The target was the iron donor protein CyaY from Pseudomonadota, possibly a single domain of it, and the binder was a 119-residue nanobody. All structures and binding outcomes here were predicted by computer, and none was measured.

Target sequence: MIESDFLQLTEKTFEEAEAFADANYPNSDSYREGNVLTIELEDGPSVVINRQEAMQEMWLAAPSGGFHFKHDADGSLRCTRDGVLFETYLQRALEGR

Starting nanobody: QVQLVESGGGLVQPGGSLRLSCAASGFTISDAHMYWVRQAPGKGPEWLSHMIAYTGRTKYTDSVKGRFTISRDNAKNTLYLQMNSLKPDDTAVYYCVALVLGGNFGYYWGQGTQVTVSS

A model of the two together, with the target as the first chain:
Amino acid sequence: MIESDFLQLTEKTFEEAEAFADANYPNSDSYREGNVLTIELEDGPSVVINRQEAMQEMWLAAPSGGFHFKHDADGSLRCTRDGVLFETYLQRALEGR
Amino acid sequence: QVQLVESGGGLVQPGGSLRLSCAASGFTISDAHMYWVRQAPGKGPEWLSHMIAYTGRTKYTDSVKGRFTISRDNAKNTLYLQMNSLKPDDTAVYYCVALVLGGNFGYYWGQGTQVTVSS
């Protein structure tokens, strides 16, 4: 993937993750520092999304584990181990799963 | 490489106080989101308090707000939990948890320290 396309797609992914957290977890605080987005829950674990530019991956950390994502041929961001969508993993992480 | 070692647990009477310590190695504590989590018998984990990376801003769950204080000493690479006005319901294993943001990105758990509040 061209690096500029990766950066554009992942900026959109960051924005969508923030919007999802704001809409569904109104007491959460989301904040971004460079390639790191933290979604801070009030009485639960934070979920952190880390953009790995050199590898062209998005990484997600939750108490259940660390997960790595790459874009497939249609542009969907999918887990490198099981092909599940990033959005599904984000929802699970925020639900404590 | 990354290690979290809790200490300071023990038996204390209701109304008493304890200070838990968590010695961190393999990362700089101020570069991580740091948590205290407890697990009582027959219950799920309860995320009590955290201190965010860098600025050190703190948050507490309602059950401990006003009684427990999270703090860190960056020079000692150590996280603390000061627990006051302890109640029997505070009896649990207390875990130090780190969400490391830089190298070694991810969640790490200590082995836990037992706190028992009983008359």

Numbering runs sequentially along each chain, not by an antibody scheme. The nanobody lay across the target's β-sheet. Its CDR3 residues L99, L101 and F105 gathered around target V48, while Y107 covered target A61, A62 and P63 and hydrogen-bonded to the backbone of target S46. In CDR1, H33 bonded to target T38 and Y35 to target S46. CDR2 met an acidic patch, with H50, R57 and K59 engaging target E40, and K59 also reaching target D29. Framework W47 rested against target G44, P45 and P63.

Each variant carried one substitution in the nanobody and was compared with the parent, the best design up to that point.

## Variant 1: Y107F

Y107F, in CDR3, sharply decreased predicted affinity. The tyrosine had bonded to the backbone of target S46 while lying over A61, A62 and P63, but with phenylalanine no reliable binding pose emerged. Since only the hydroxyl was removed, that group was probably an important anchor.

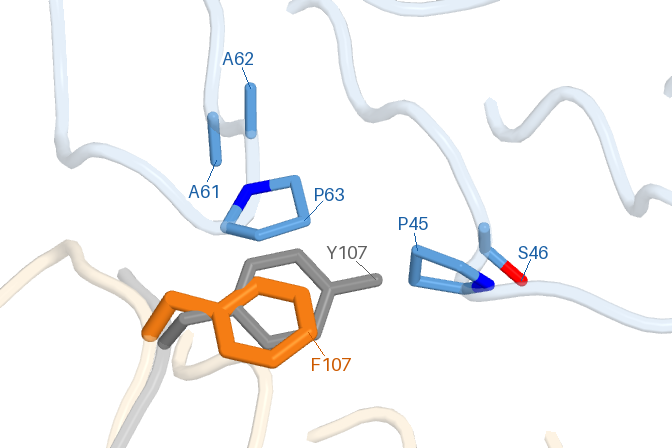
Y107F near target S46 and A61 to P63, with the old side chain gray, the new one orange and target residues blue. Throughout, dashed lines are the polar contacts of just the one model drawn; the text follows the consensus of the predictions, so the two can differ.

## Variant 2: H50L

With H50L in CDR2, predicted affinity was essentially unchanged. Histidine had pressed against target E40 and hydrogen-bonded to it, whereas leucine only grazed E40 and S46. That bond seemed dispensable, perhaps because nanobody R57 and K59 also served E40. The parent kept H50.

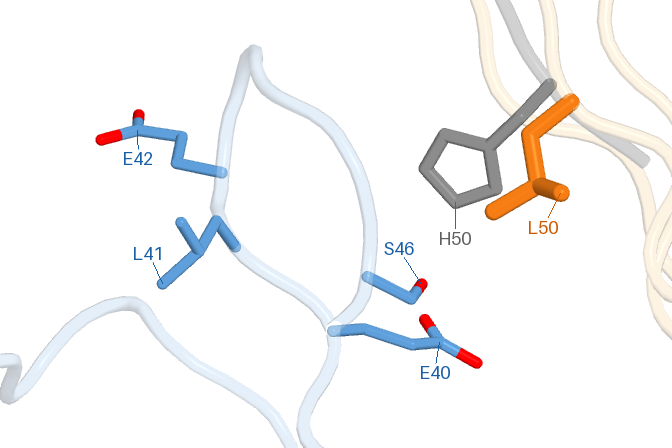
H50L beside target E40 and S46.

## Variant 3: Y107L

Predicted affinity fell steeply with Y107L, and the complex could not be modelled with confidence. Leucine is hydrophobic, but it has neither a flat ring to cover target A61 to P63 nor a polar tip for the S46 backbone.

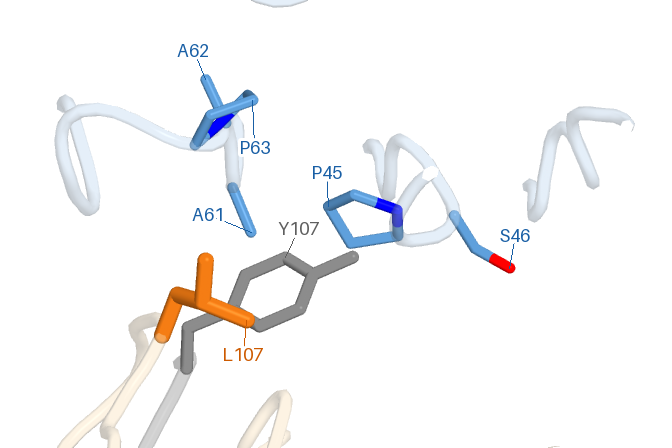
Y107L with target S46, A61, A62 and P63.

## Variant 4: Y107V

Y107V also brought a large decrease in predicted affinity, again without a credible pose. The short, branched valine presumably could not span the distance from the target's P63 loop to S46, and it offered no side-chain hydrogen bond.

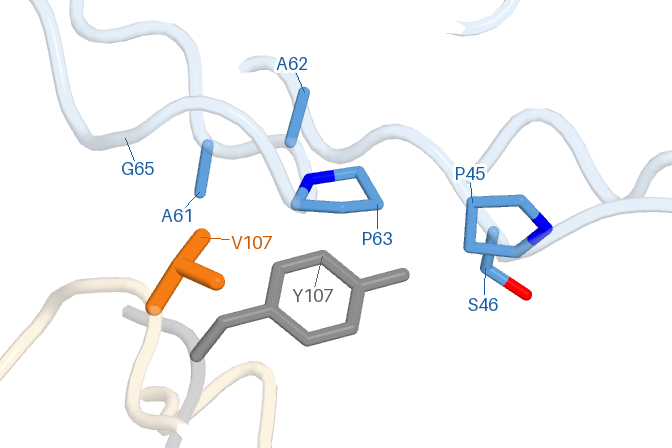
Y107V near target S46, P63 and G65.

## Variant 5: L99I

L99I, in CDR3, increased predicted affinity and was carried forward. Isoleucine touched target S46 and V48 just as leucine had, so the contacts did not explain the gain. Its β-branched shape may have fitted the sheet more closely or steadied the base of the loop.

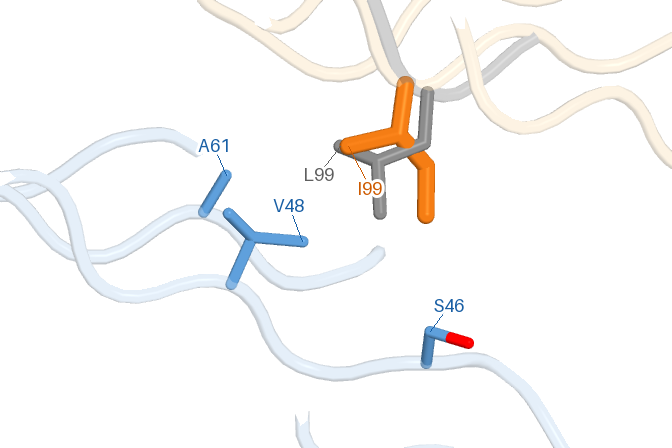
L99I against target S46 and V48.

## Variant 6: F105N

A large drop in predicted affinity followed F105N in CDR3. In the parent, the ring sat among target V48, N50, W59, L60 and A61. Asparagine kept only W59 from that set and hydrogen-bonded to target H68, while nanobody L101 picked up target V36. These additions apparently could not repay uncovering a largely hydrophobic patch.

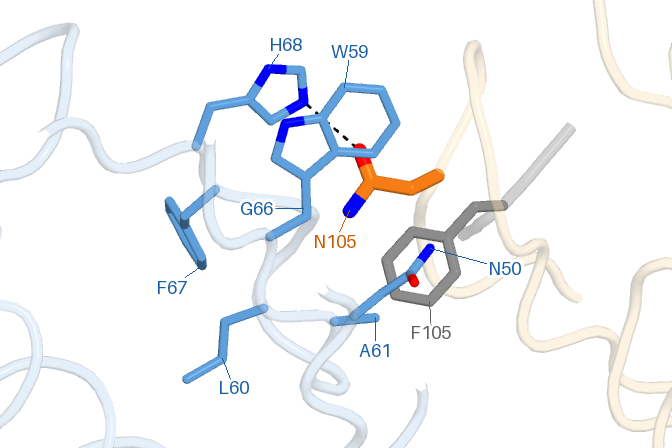
F105N among target N50, W59, A61 and H68.

## Variant 7: Y107E

Y107E decreased predicted affinity severely and left no dependable pose. Glutamate would bring a negative charge to the nonpolar surface of target A61 to P63, on an already acidic protein, and it probably could not reproduce tyrosine's bond to the S46 backbone.

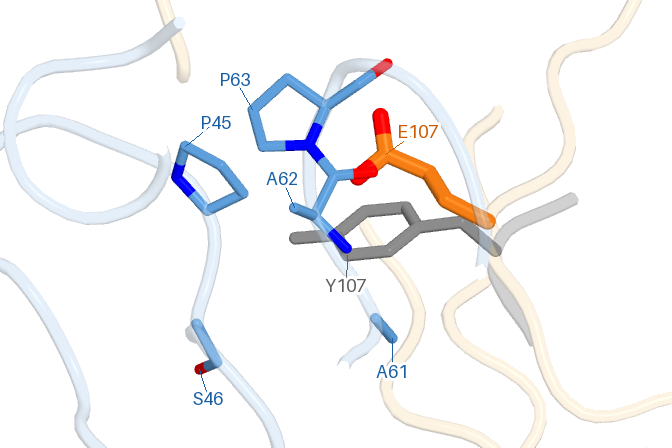
Y107E alongside target P45, S46 and P63.

## Variant 8: F105L

Predicted affinity decreased with F105L, though less than with asparagine. Leucine held on to target V48, W59 and A61 but lost N50 and L60, and nanobody Y107 gained contact with target P45. Hydrophobicity seemed to preserve part of the interaction, with the broader ring needed to fill the site.

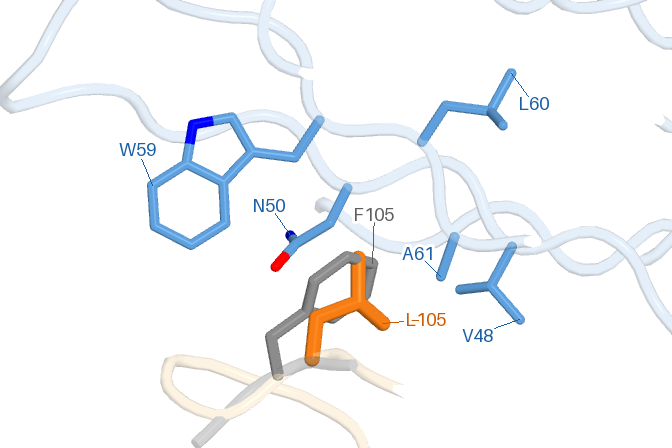
F105L facing target V48, W59 and A61.

## Variant 9: Y54N

Y54N, in CDR2, made no appreciable difference to predicted affinity. Both side chains merely brushed target E33, so in this parent there was apparently little to lose or gain. Tyrosine stayed.

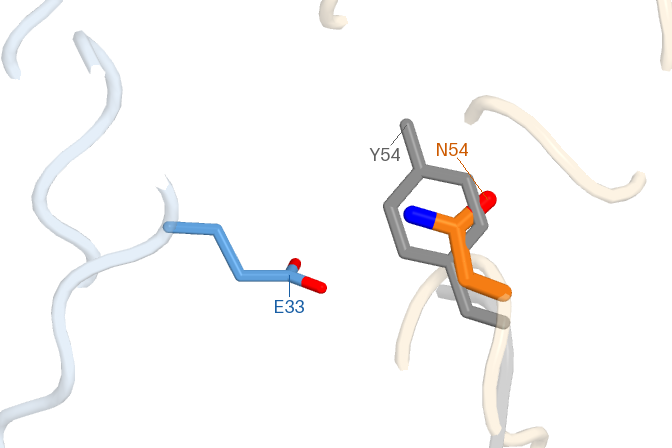
Y54N next to target E33.

## Variant 10: Y35N

Y35N, in CDR1, raised predicted affinity and joined L99I in the parent. Tyrosine had leaned on target P45 and bonded to both the side chain and backbone of S46, yet asparagine made no lasting target contact. Elsewhere, nanobody W109 gained a hydrogen bond to the backbone of target P63. Removing a bulky ring may have let the surrounding residues settle better.

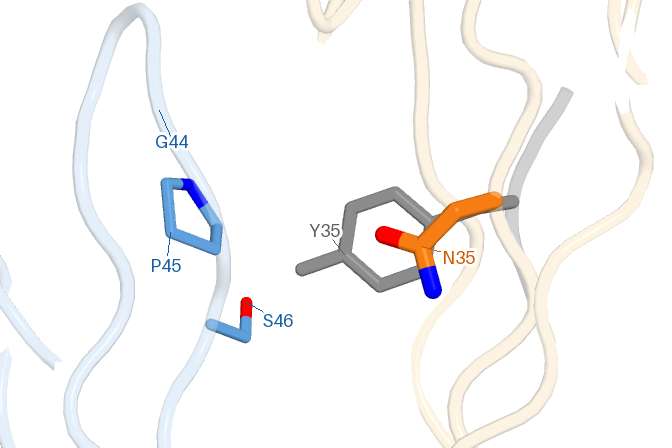
Y35N near target G44, P45 and S46.

## Variant 11: Y107I

Y107I lowered predicted affinity greatly. Isoleucine still touched target A62 and P63, but lost A61, G65 and the S46 backbone bond. Nanobody W47 shifted from target P63 to D43, and the hydrogen bonds from nanobody T61 to target D43 and from W109 to target P63 disappeared. This suggested that tyrosine helped position the neighboring framework too.

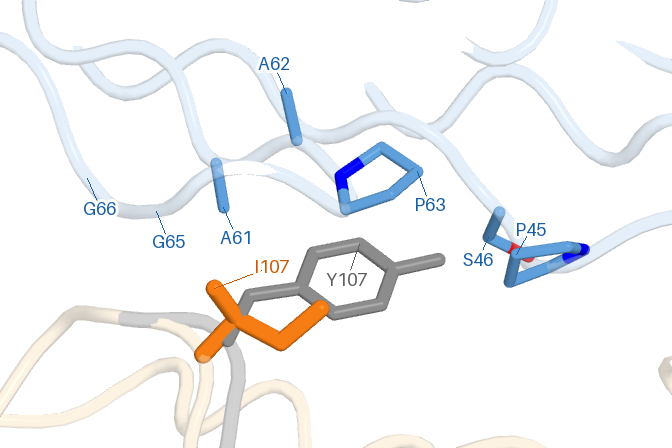
Y107I with target S46, A62, P63 and G65.

## Variant 12: F105Y

Adding a hydroxyl through F105Y decreased predicted affinity. Tyrosine bonded to the backbones of target V48 and A61 and stayed against N50, W59, L60 and A61, but gave up the nonpolar contact with V48. Nanobody I52 gained target Y31, while W47 and W109 both lost target P63. Burying a polar group here may have cost more than its bonds returned.

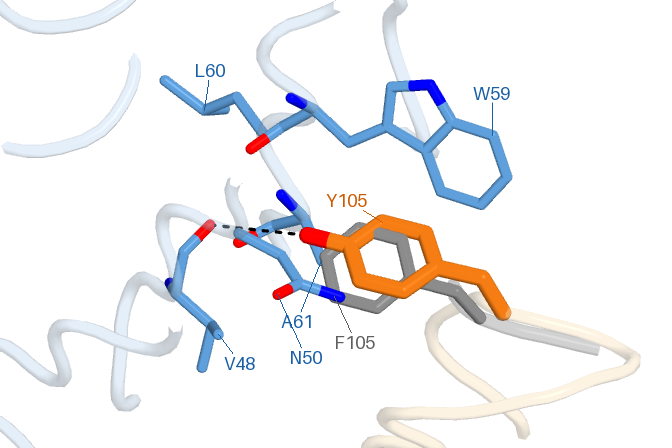
F105Y among target V48, N50, W59, L60 and A61.

## Variant 13: I52N

Predicted affinity increased with I52N in CDR2, which became the third substitution in the parent. Isoleucine had scarcely reached target Y31 and E40. Asparagine hydrogen-bonded to Y31, nanobody H33 and Y54 closed against the same ring, and Y54 also settled against target E33. This cluster apparently outweighed losing the salt bridge from R57 to target E40, the F105 contact with target L60 and the W109 bond to target P63.

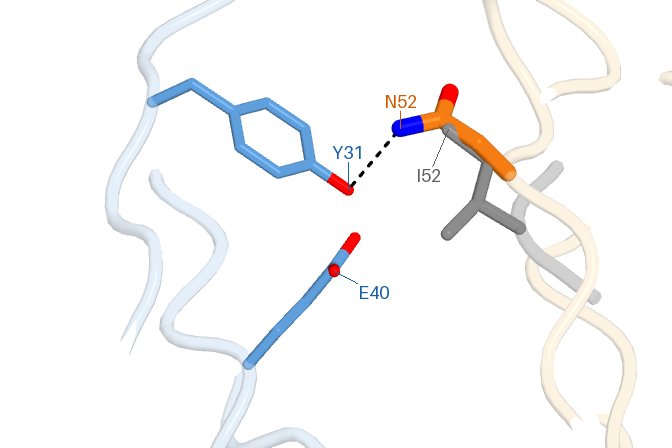
I52N beside target Y31 and E40.

## Variant 14: Y54Q

Y54Q reduced predicted affinity. Glutamine kept the contact with target E33 but not Y31, and nanobody H33 and N52 lost Y31 as well. N52 bonded to target E40 instead, and H50 gained a bond to target S46. Although Y54 had been replaceable earlier, its ring now seemed to support the cluster around Y31.

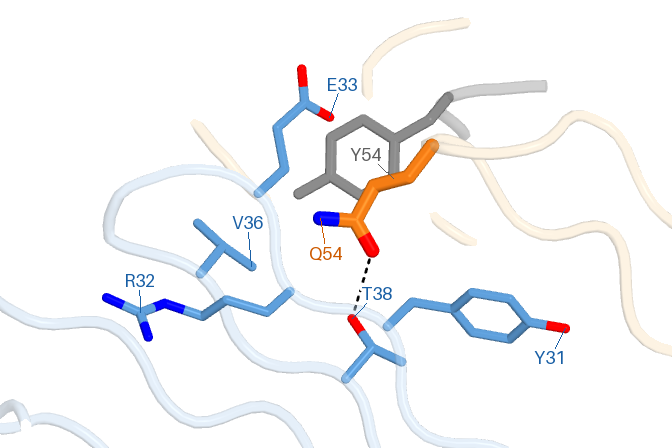
Y54Q near target Y31 and E33.

## Variant 15: F105L

On the newer parent, F105L again decreased predicted affinity. Leucine retained target V48, W59 and A61 but missed N50. Nanobody H33, N52 and Y54 all released target Y31, with N52 turning to target E40 and Y54 meeting target V36. A smaller side chain in CDR3 may therefore have altered how the other loops were seated.

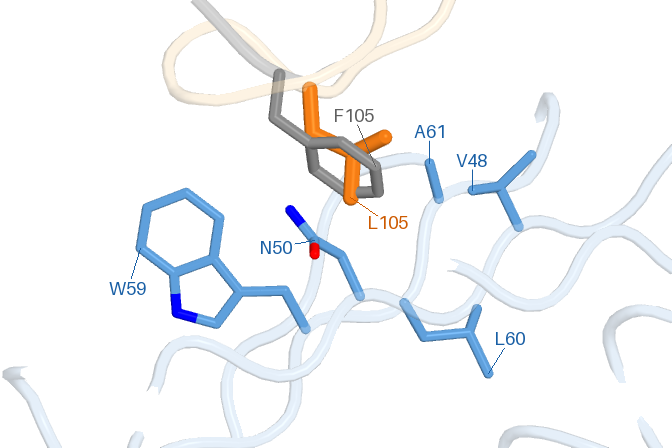
F105L in the newer parent, with target V48, N50, W59 and A61.

## Variant 16: G106S

G106S, in CDR3, caused a steep decrease in predicted affinity. Glycine had only skimmed target A61, and serine made no stable contact. Nanobody Y107 lost its packing against target S46, and H33 and N52 lost target Y31. New contacts from H50, N52 and T55, to target S46, E40 and Y31 respectively, did not compensate. Glycine probably allowed a backbone shape or close approach needed by the flanking F105 and Y107.

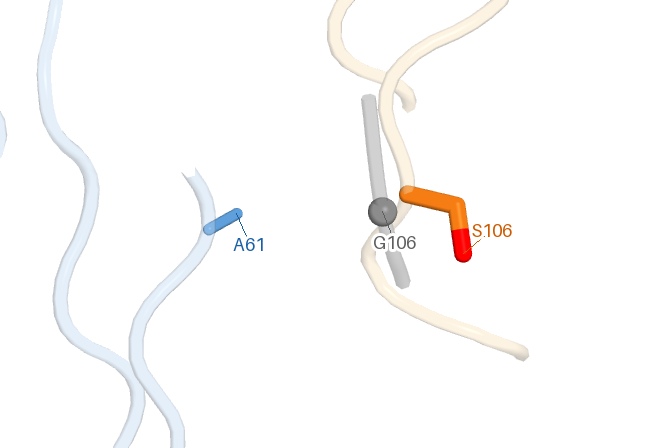
G106S next to target A61.

## Variant 17: Y107D

Predicted affinity dropped heavily with Y107D, and no trustworthy pose remained. Like glutamate, aspartate put a charge where the ring had covered target A61 to P63, and it was probably too short to take over the bond to the S46 backbone.

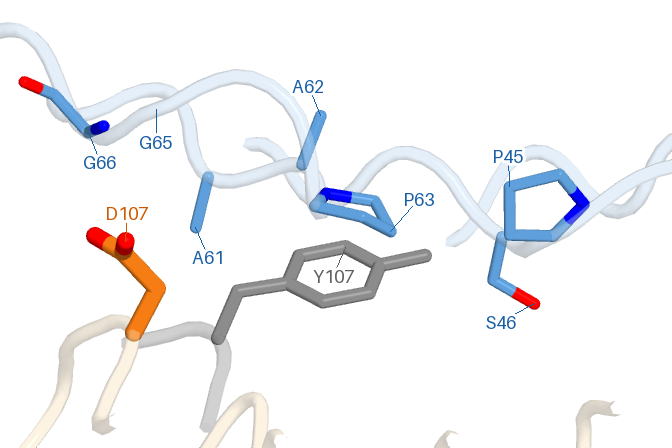
Y107D near target S46 and A61 to P63.

## Variant 18: Y54D

Y54D produced a large decrease in predicted affinity. In place of a ring lying against target Y31 and E33, it set a negative charge close to E33. Nanobody H33 lost target Y31 and Y107 lost its packing against target S46, although N52 bonded to target E40 and W109 to the target P63 backbone. Charge repulsion likely explained why aspartate fared worse than neutral glutamine.

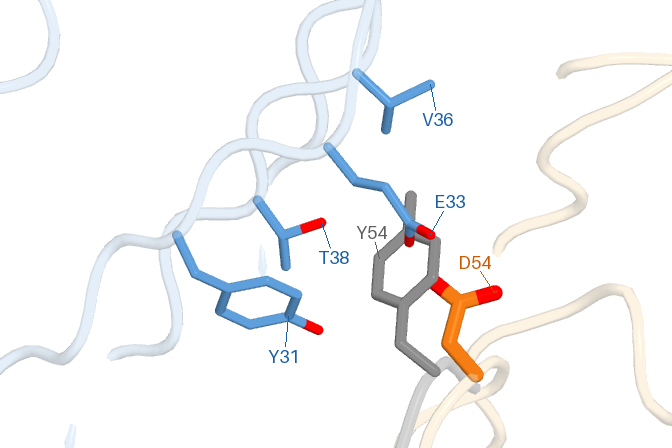
Y54D with target Y31, E33, V36 and T38.

## The final design and the target's preferences

The best design was variant 13, carrying Y35N+I52N+L99I. Its predicted affinity was far higher than that of the starting nanobody, and its interface was modelled with confidence.

Final nanobody: QVQLVESGGGLVQPGGSLRLSCAASGFTISDAHMNWVRQAPGKGPEWLSHMNAYTGRTKYTDSVKGRFTISRDNAKNTLYLQMNSLKPDDTAVYYCVAIVLGGNFGYYWGQGTQVTVSS

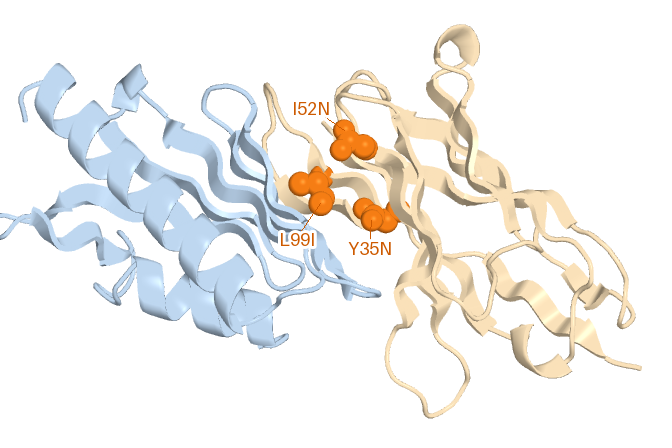
The final complex, with the target pale blue, the nanobody pale orange and the side chains changed from the start as orange spheres.

Above all, the predictions favored keeping F105, G106 and Y107 in CDR3. Position 107 needed tyrosine, apparently for both a ring over target A61 to P63 and a hydroxyl for the S46 backbone. Position 105 preferred a plain aromatic ring against target V48, N50, W59 and A61. Nearby, isoleucine suited position 99 better than leucine, and the small asparagine suited position 35 better than tyrosine despite making fewer contacts.

Around target Y31, the predictions favored a small hydrogen-bonding residue at 52, supported by Y54 and by nanobody H33, which also bonded to target T38. Nanobody H50 tolerated leucine. The final interface also included K59 pairing with target D29 and E40, T61 bonding to target D43, and W47 covering target G44, P45 and P63, though none of these nanobody positions was varied.

The changes to avoid, by these predictions, were replacing Y107 even with phenylalanine, making position 105 smaller or more polar, adding a side chain at 106, and placing an acid at 54 beside target E33. Extra hydrogen bonds did not raise predicted affinity when they came at the expense of aromatic packing on target V48 or Y31.